Mutating a minibinder against a Rap1a immunity protein domain

The target was the Rap1a immunity protein domain-containing protein from Methylobacter tundripaludum.

Target sequence: MKASKLILIATMLMPISVNAGFNAFINGQKLHDKSTAYKNGDIDNAELYDAGAYVYYVMGVVDATIGSGLFCPQNITSDQAANVVSKYLNEHPELWSSSAESLVKAALMKEWPCPK

Starting minibinder: QKYKDMSFPERVLLRIKQLIEEGDEEDDGIIEYLIQALEDYGDLTKEQEKEFKKLKKKFKKMKQ

Predicted complex (target, then binder):
């Protein structure tokens, strides 16, 4: 009885907040905000800076993962990747607290699944 | 309103053109950023690439 209670207390004392707050520099909310500048933005300097930042982020994740087996495009352009990610973000607002990188990966995998 | 139907590269090209025509040296940094972003984007039509080359040449001359 005492050993069982101590085991439960020990498991509940596992680190709750160790590195939990830092999983990435950018979450889905931040990436989605920039994606709106890409899709529907004005031509002022701030909007175009944010649109460029969005595209660079998406291209960066594509570059880091292409050829890894994560997703299987036959041909991919910057515009296609940017639009696939934007659509995924718009479809999944419940996920925007997750890392932007994980959401970009999920979008790419959904659009370009690999054959088995 | 007018920009809602313009693609990202179309909006960047228009902004670079506007900034070059204004000739304010304070804008050189953002023009350089936009040029680099469009070069890395790489997804331009033939017409957009033609305009981009013209604007890059114009910006280079402006900085002499």
């Amino acid at each position: 009885m005492k050993a069982s209670k101590l085991i439960l207390i020990a498991t509940m004392l596992m680190p709750i907040s160790v590195n939990a707050g830092f999983n990435a520099f950018i979450n889905g909310q931040k990436l989605h905000d920039k994606s709106t500048a890409y899709k529907n933005g004005d031509i002022d300097n701030a909007e175009l800076y944010d649109a460029g930042a969005y595209v660079y982020y998406v291209m960066g994740v594509v570059d880091a993962t292409i050829g890894s087996g994560l997703f299987c495009p036959q041909n991919i352009t910057s515009d296609q990747a940017a639009n696939v990610v934007s659509k995924y973000l718009n479809e999944h607002p419940e996920l925007w607290s997750s890392s932007a990188e994980s959401l970009v990966k999920a979008a790419l995998m959904k659009e370009w699944p690999c054959p088995k | 309103q007018k920009y809602k139907d313009m693609s990202f590269p179309e909006r960047v090209l228009l902004r670079i053109k506007q900034l070059i025509e204004e000739g304010d040296e304070e804008d050189d940094g953002i023009i350089e950023y936009l040029i680099q972003a469009l070069e890395d984007y790489g997804d331009l039509t033939k017409e957009q690439e033609k305009e981009f080359k013209k604007l890059k040449k114009k910006f280079k001359k402006m900085k002499q």

Nothing was measured in a lab: the structures were computed, and each effect was judged from the predicted interface.

The first step, Arg15Asn in the binder's first helix, was expected to reduce affinity greatly. Arginine had hydrogen-bonded to target Asn45 and the Ile43 backbone while resting against target Ile43 and Leu48. Asparagine kept all of these, so the contacts did not explain the loss. The starting design remained the incumbent.

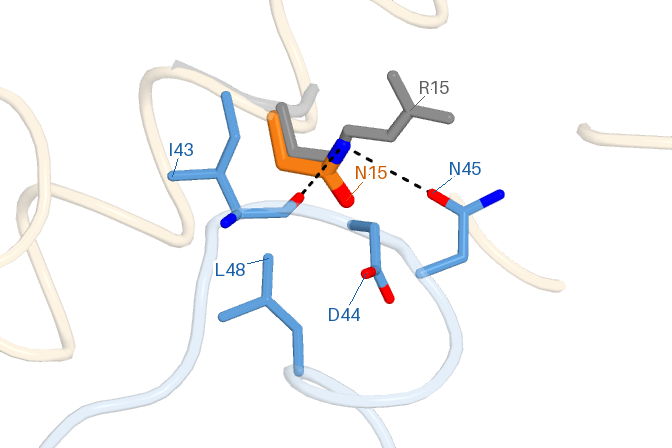
Arg15Asn, with the old side chain in gray, the new one in orange, and target Ile43, Asp44, Asn45 and Leu48 in blue. The close-ups each come from a single predicted structure, whose polar contacts are dashed; some don't hold up in repeat predictions, and the text doesn't count them.

Ala37Gly, in the second helix, was predicted to reduce affinity and was dropped. The backbones of binder residues 36 and 37 lost their hydrogen bonds to target Tyr56, and binder Tyr33 lost its bonds to the target backbone. Flexible glycine may have loosened this stretch of helix.

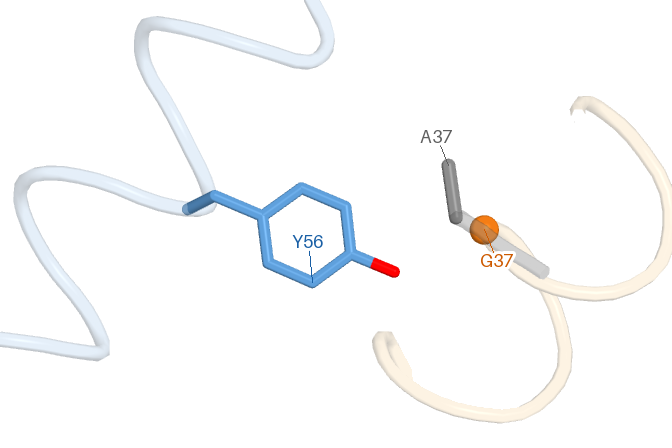
Ala37Gly beside target Tyr56.

Tyr3Arg, Phe8Arg, Gln36Asp and Tyr41Phe together brought a large expected reduction in affinity. The binder could not be placed reliably, so its new contacts were unknown. Binder Phe8, in the first helix, had lain against target Tyr38, Ala51 and Gly52, a patch that plausibly suits a ring better than a charge, though no single mutation could be blamed.

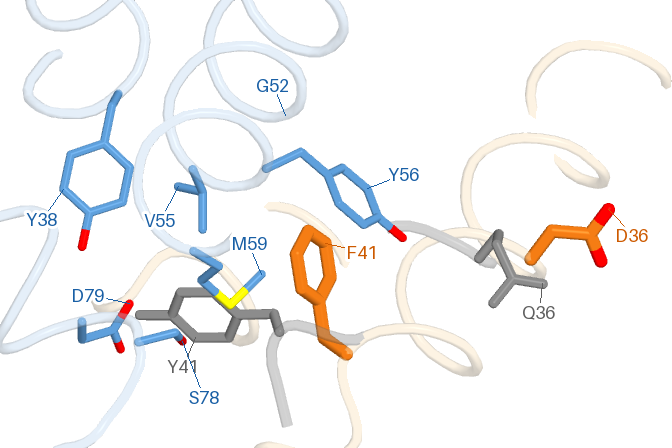
Tyr41Phe and Gln36Asp near target Tyr38, Val55, Tyr56, Ser78 and Asp79.

The next step combined Arg11Asn, Ile30Ser, Tyr33Ile and Asp43Leu, and was expected to reduce affinity sharply. Again the binding position was uncertain. In the incumbent, binder Arg11 reached from the first helix to the backbone of target Ala37, Tyr38 and Gly41, and binder Tyr33 from the second to that of target Tyr49 and Ala53. Asparagine is shorter and isoleucine has no hydroxyl, so those hydrogen bonds were probably hard to keep.

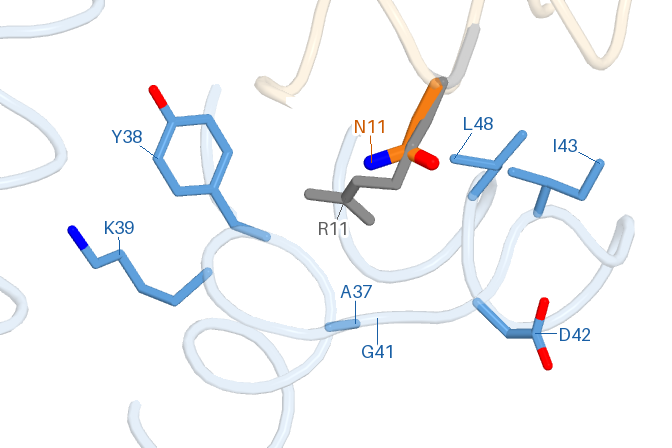
Arg11Asn laid onto the earlier design's pose, with target Ala37, Tyr38, Gly41 and Ile43.

With Gln18Trp, Tyr33Leu, Gln36Trp and Asp40Phe, predicted affinity was greatly reduced. The leucine and both tryptophans found no lasting partner, while the phenylalanine touched target Tyr56 without the aspartate's hydrogen bond. The set seemed to give up polar contacts for little new packing, and the starting design stayed in place.

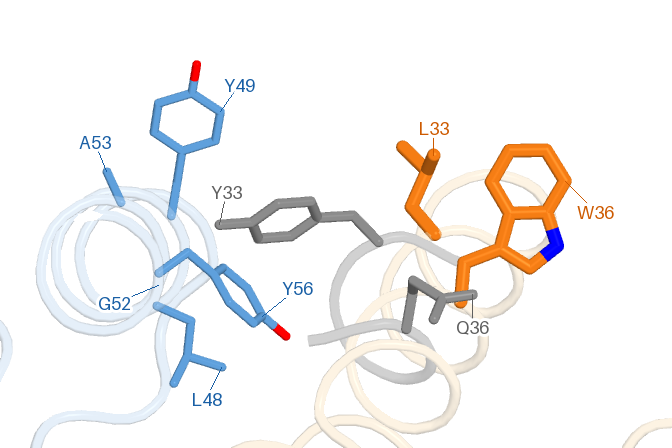
Tyr33Leu and Gln36Trp facing target Tyr49, Gly52, Ala53 and Tyr56.

Ile30Phe, in the second helix, was expected to enhance affinity, and this design became the incumbent. Isoleucine had touched only target Asn45, whereas phenylalanine also reached target Tyr49. Extending a ring to this aromatic neighbor apparently outweighed a lost contact between binder Leu34 and target Leu48.

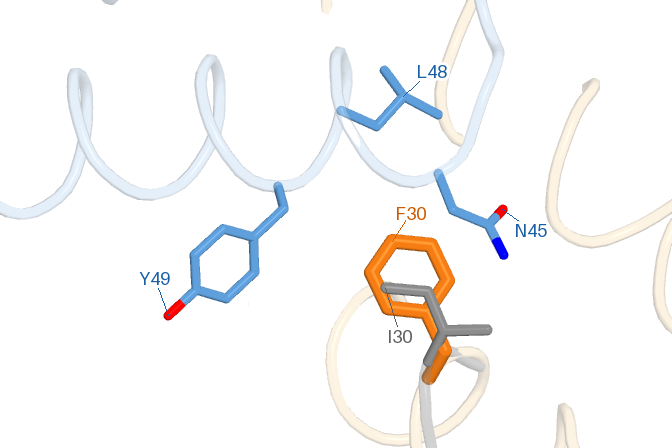
Ile30Phe with target Asn45, Leu48 and Tyr49.

Adding Tyr3His, Lys4Arg, Val12Ala and Asp43Val was predicted to enhance affinity, and all four were carried forward. In the binder's opening loop, His3 made a hydrogen bond to target Asp42, which tyrosine had only leaned on. Where lysine had hardly reached the target, Arg4 lay along target Asn40 to Asp42, bonded to the Asn40 backbone and formed a salt bridge with target Glu47. Binder Ala12, like valine, only grazed target Leu48.

In the loop after the second helix, binder Val43 gave up hydrogen bonds to target Thr77 and Asp79 but still touched both, and it removed a negative charge from beside Asp79. Better charge matching in either loop may have helped, but the mutations were not tested separately.

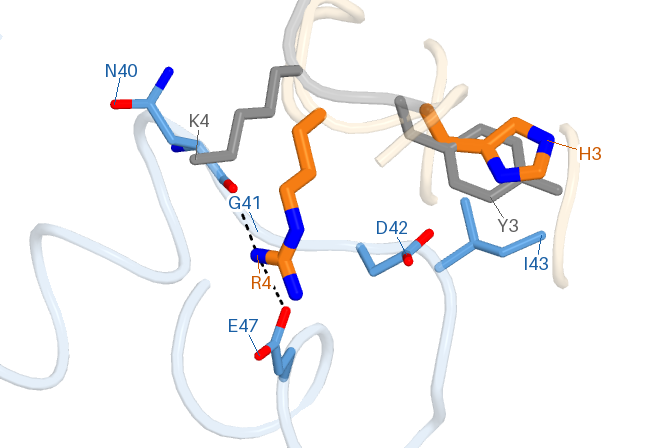
Lys4Arg and Tyr3His with target Asn40, Gly41, Asp42, Ile43 and Glu47.

Against this incumbent, Tyr33Lys was expected to reduce affinity. Lysine made no steady contact, losing both the ring's packing against target Tyr49 and the hydrogen bonds to the target backbone. Binder Phe30 also slipped off Tyr49, suggesting that the two binder rings supported each other.

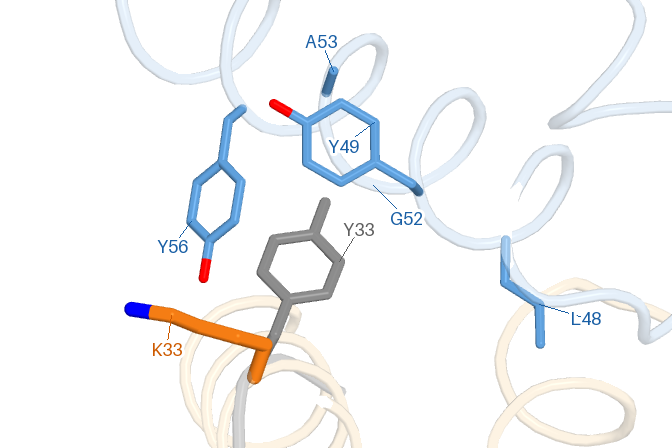
Tyr33Lys opposite target Tyr49, Gly52 and Ala53.

For Arg15Met, the prediction was a large reduction in affinity, with no dependable placement of the binder. Methionine retains much of arginine's length but lacks its charge and its means of hydrogen bonding to target Ile43 and Asn45. Since the short, polar asparagine had also fared badly, the site probably needed both reach and a polar or charged tip.

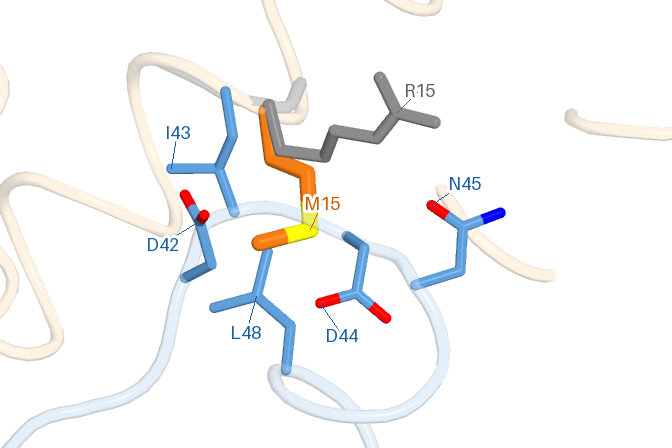
Arg15Met overlaid on the earlier design's pose, near target Ile43, Asn45 and Leu48.

His3Tyr, Tyr33Phe, Ala37Val and Phe59Tyr left expected affinity about the same and were not kept. Binder residues 3 and 33 lost their hydrogen bonds, but Phe33 lay against target Tyr49 and Gly52. Binder Val37 added contact with Gly52 and a backbone bond to target Tyr56, perhaps compensating. Binder residue 59, in the third helix, had no steady target contact in either form.

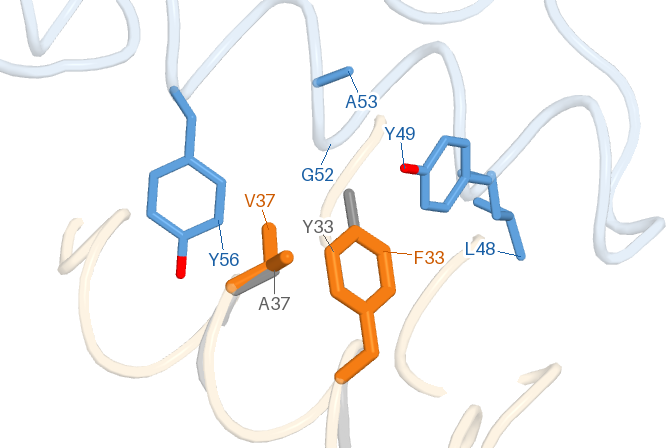
Tyr33Phe and Ala37Val with target Tyr49, Gly52 and Tyr56.

A step with Arg15Tyr, Phe30Leu, Asp40Glu and Tyr41Glu was expected to reduce affinity greatly. No trustworthy binding position emerged. The set removed binder Arg15 and Phe30, both favored in single-mutation steps. It also put an acid where binder Tyr41, in the second helix, had met target Val55 and Asp79, a likely mismatch with both.

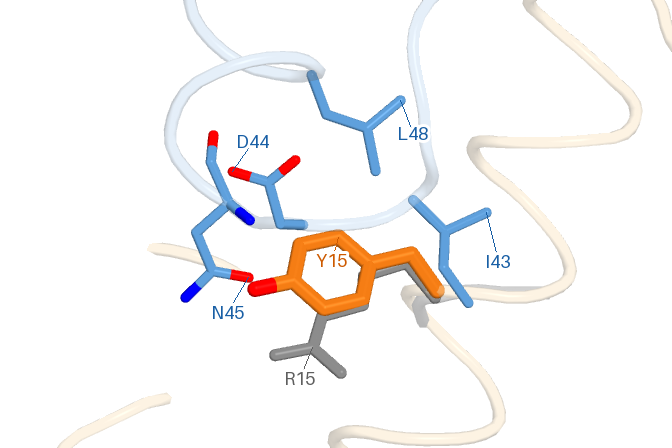
Arg15Tyr placed on the earlier design's pose, beside target Ile43, Asp44, Asn45 and Leu48.

Gln36Arg made no appreciable difference to predicted affinity, so the incumbent stood. Both residues bonded to target Tyr56 through the binder's backbone, which may explain why the side chain mattered little.

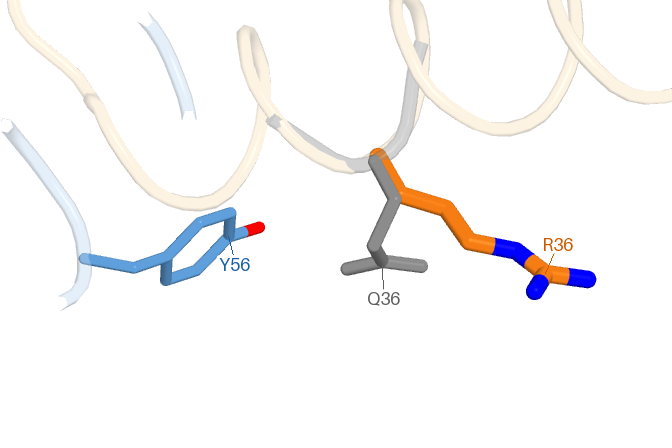
Gln36Arg next to target Tyr56.

His3Tyr, Arg4Lys, Tyr41Phe and Val43Asn were together expected to leave affinity essentially unchanged. The opening loop lost its hydrogen bonds to target Asp42 and Asn40 and its salt bridge. Without a hydroxyl, binder Phe41 no longer bonded to target Tyr38 and settled against target Gly52, Val55, Tyr56 and Met59, while binder Asn43 bonded to target Ser78. Either gains offset losses or the opening loop's bonds counted for little. The set was not adopted.

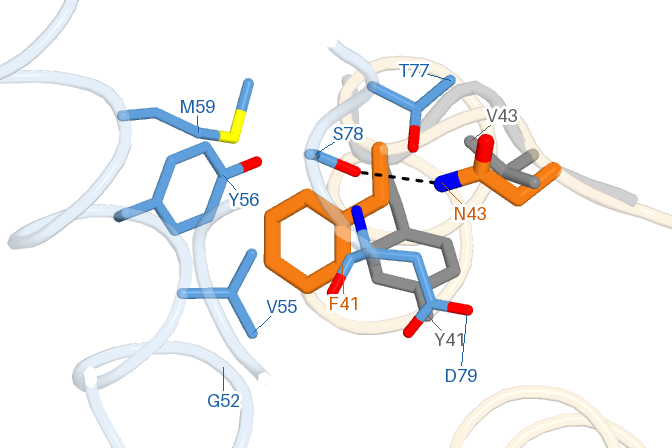
Tyr41Phe and Val43Asn among target Val55, Tyr56, Met59, Ser78 and Asp79.

After Asp40Ser, in the second helix, predicted affinity stayed level and the incumbent was retained. Serine preserved both the hydrogen bond and the packing with target Tyr56, so the negative charge appeared dispensable.

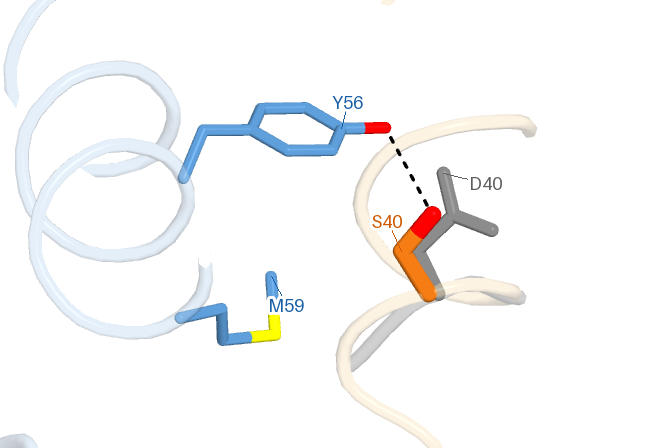
Asp40Ser with target Tyr56 and Met59.

Asp27Ala, Phe30Trp, Tyr33Gly and Leu34Ala, all in the second helix, were expected to reduce affinity. Tryptophan gained a bond to the backbone of target Asn45 but lost target Tyr49, and the three small residues made no lasting contact. Binder Asp27 had been peripheral, so the cost more plausibly came from thinner coverage of target Leu48 and Tyr49, or from glycine weakening the helix.

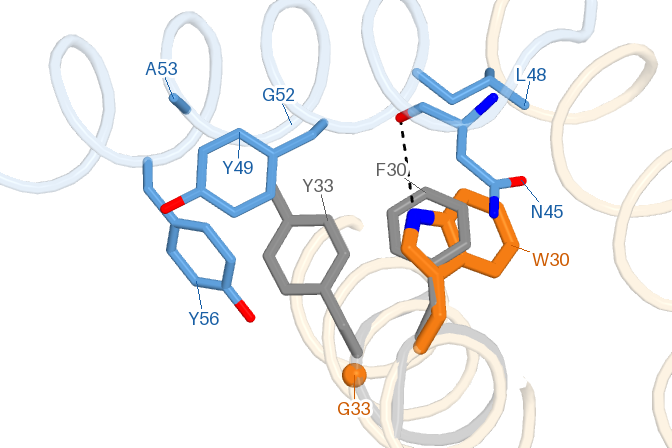
Phe30Trp and Tyr33Gly near target Asn45, Leu48, Tyr49 and Ala53.

Combining His3Ile, Arg11Phe, Arg15Asn and Gln18Met was predicted to reduce affinity severely. The binder's position became uncertain. Both first-helix arginines that had bonded to the target backbone were gone, and phenylalanine's side chain cannot make such bonds. Arg15Asn had been very costly alone, so the share due to the others was unclear.

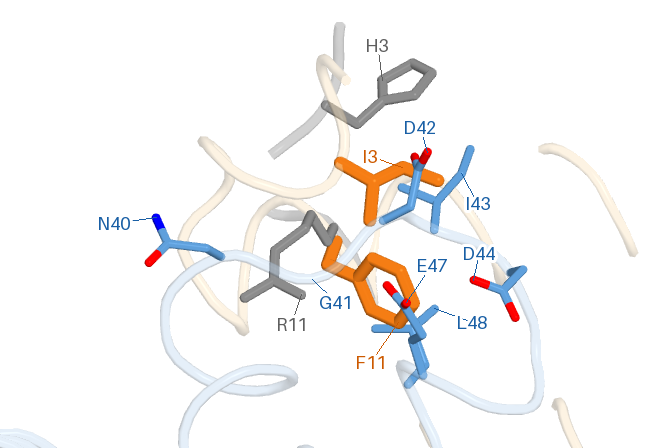
Arg11Phe and His3Ile superimposed on the earlier design's pose, with target Gly41, Asp42 and Ile43.

Leu14Val, Tyr33Phe, Ala37Val and Tyr41Met had little net effect on expected affinity and were not carried forward. The shorter Val14 in the first helix only brushed target Ile43, but binder Phe33 and Val37 both met target Gly52 and Tyr56. Binder Met41 lost the hydrogen bond to target Tyr38 while still touching target Tyr38, Val55 and Ser78. Nonpolar packing seemed able to stand in for the tyrosines' hydrogen bonds.

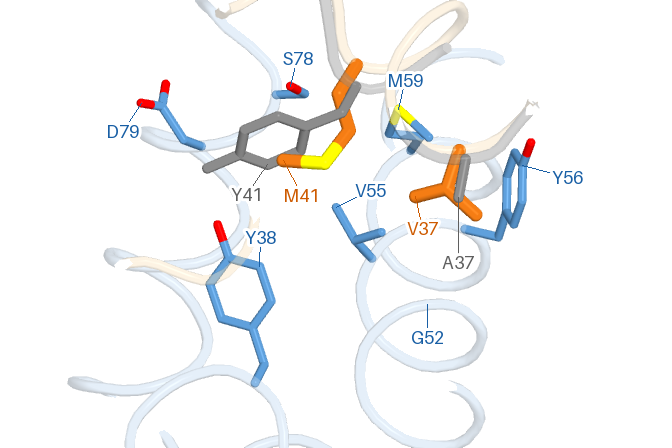
Tyr41Met and Ala37Val with target Tyr38, Gly52, Val55, Tyr56 and Ser78.

The best design overall carried Tyr3His, Lys4Arg, Val12Ala, Ile30Phe and Asp43Val, which together were expected to enhance affinity greatly over the start.

Final minibinder: QKHRDMSFPERALLRIKQLIEEGDEEDDGFIEYLIQALEDYGVLTKEQEKEFKKLKKKFKKMKQ

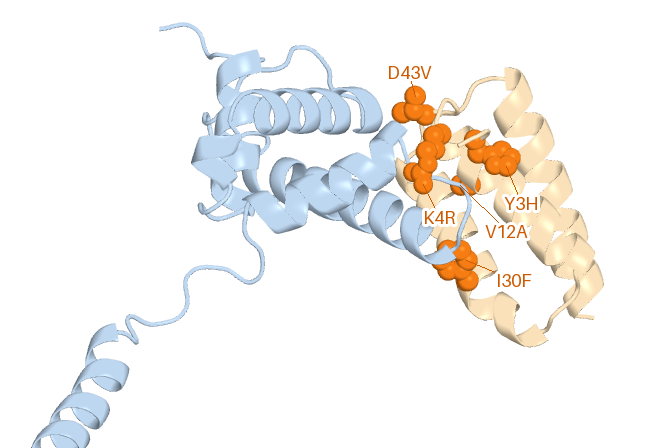
The final complex, with the target in pale blue, the binder in pale orange and the side chains that differ from the start as orange spheres.

Overall, the predictions favored a binder that held the target's Gly41 to Ile43 loop and its flanks with long hydrogen-bond donors: arginine at binder position 15 and, on less direct evidence, at 11. Along the target helix from Leu48 to Tyr56, they favored phenylalanine at binder position 30, an aromatic ring at 33 and alanine or valine at 37, with Phe8 and Leu34 supplying further packing. Binder position 41 accepted tyrosine or, within combinations, phenylalanine or methionine. An uncharged residue at binder position 43, beside target Asp79, belonged to the best design along with His3, Arg4 and Ala12, though none was shown to help alone. Binder positions 36 and 40 tolerated arginine and serine, respectively. The predictions argued against replacing binder Arg15, removing the ring at 33 or putting glycine at 37, and more tentatively against charges at 8 and 41.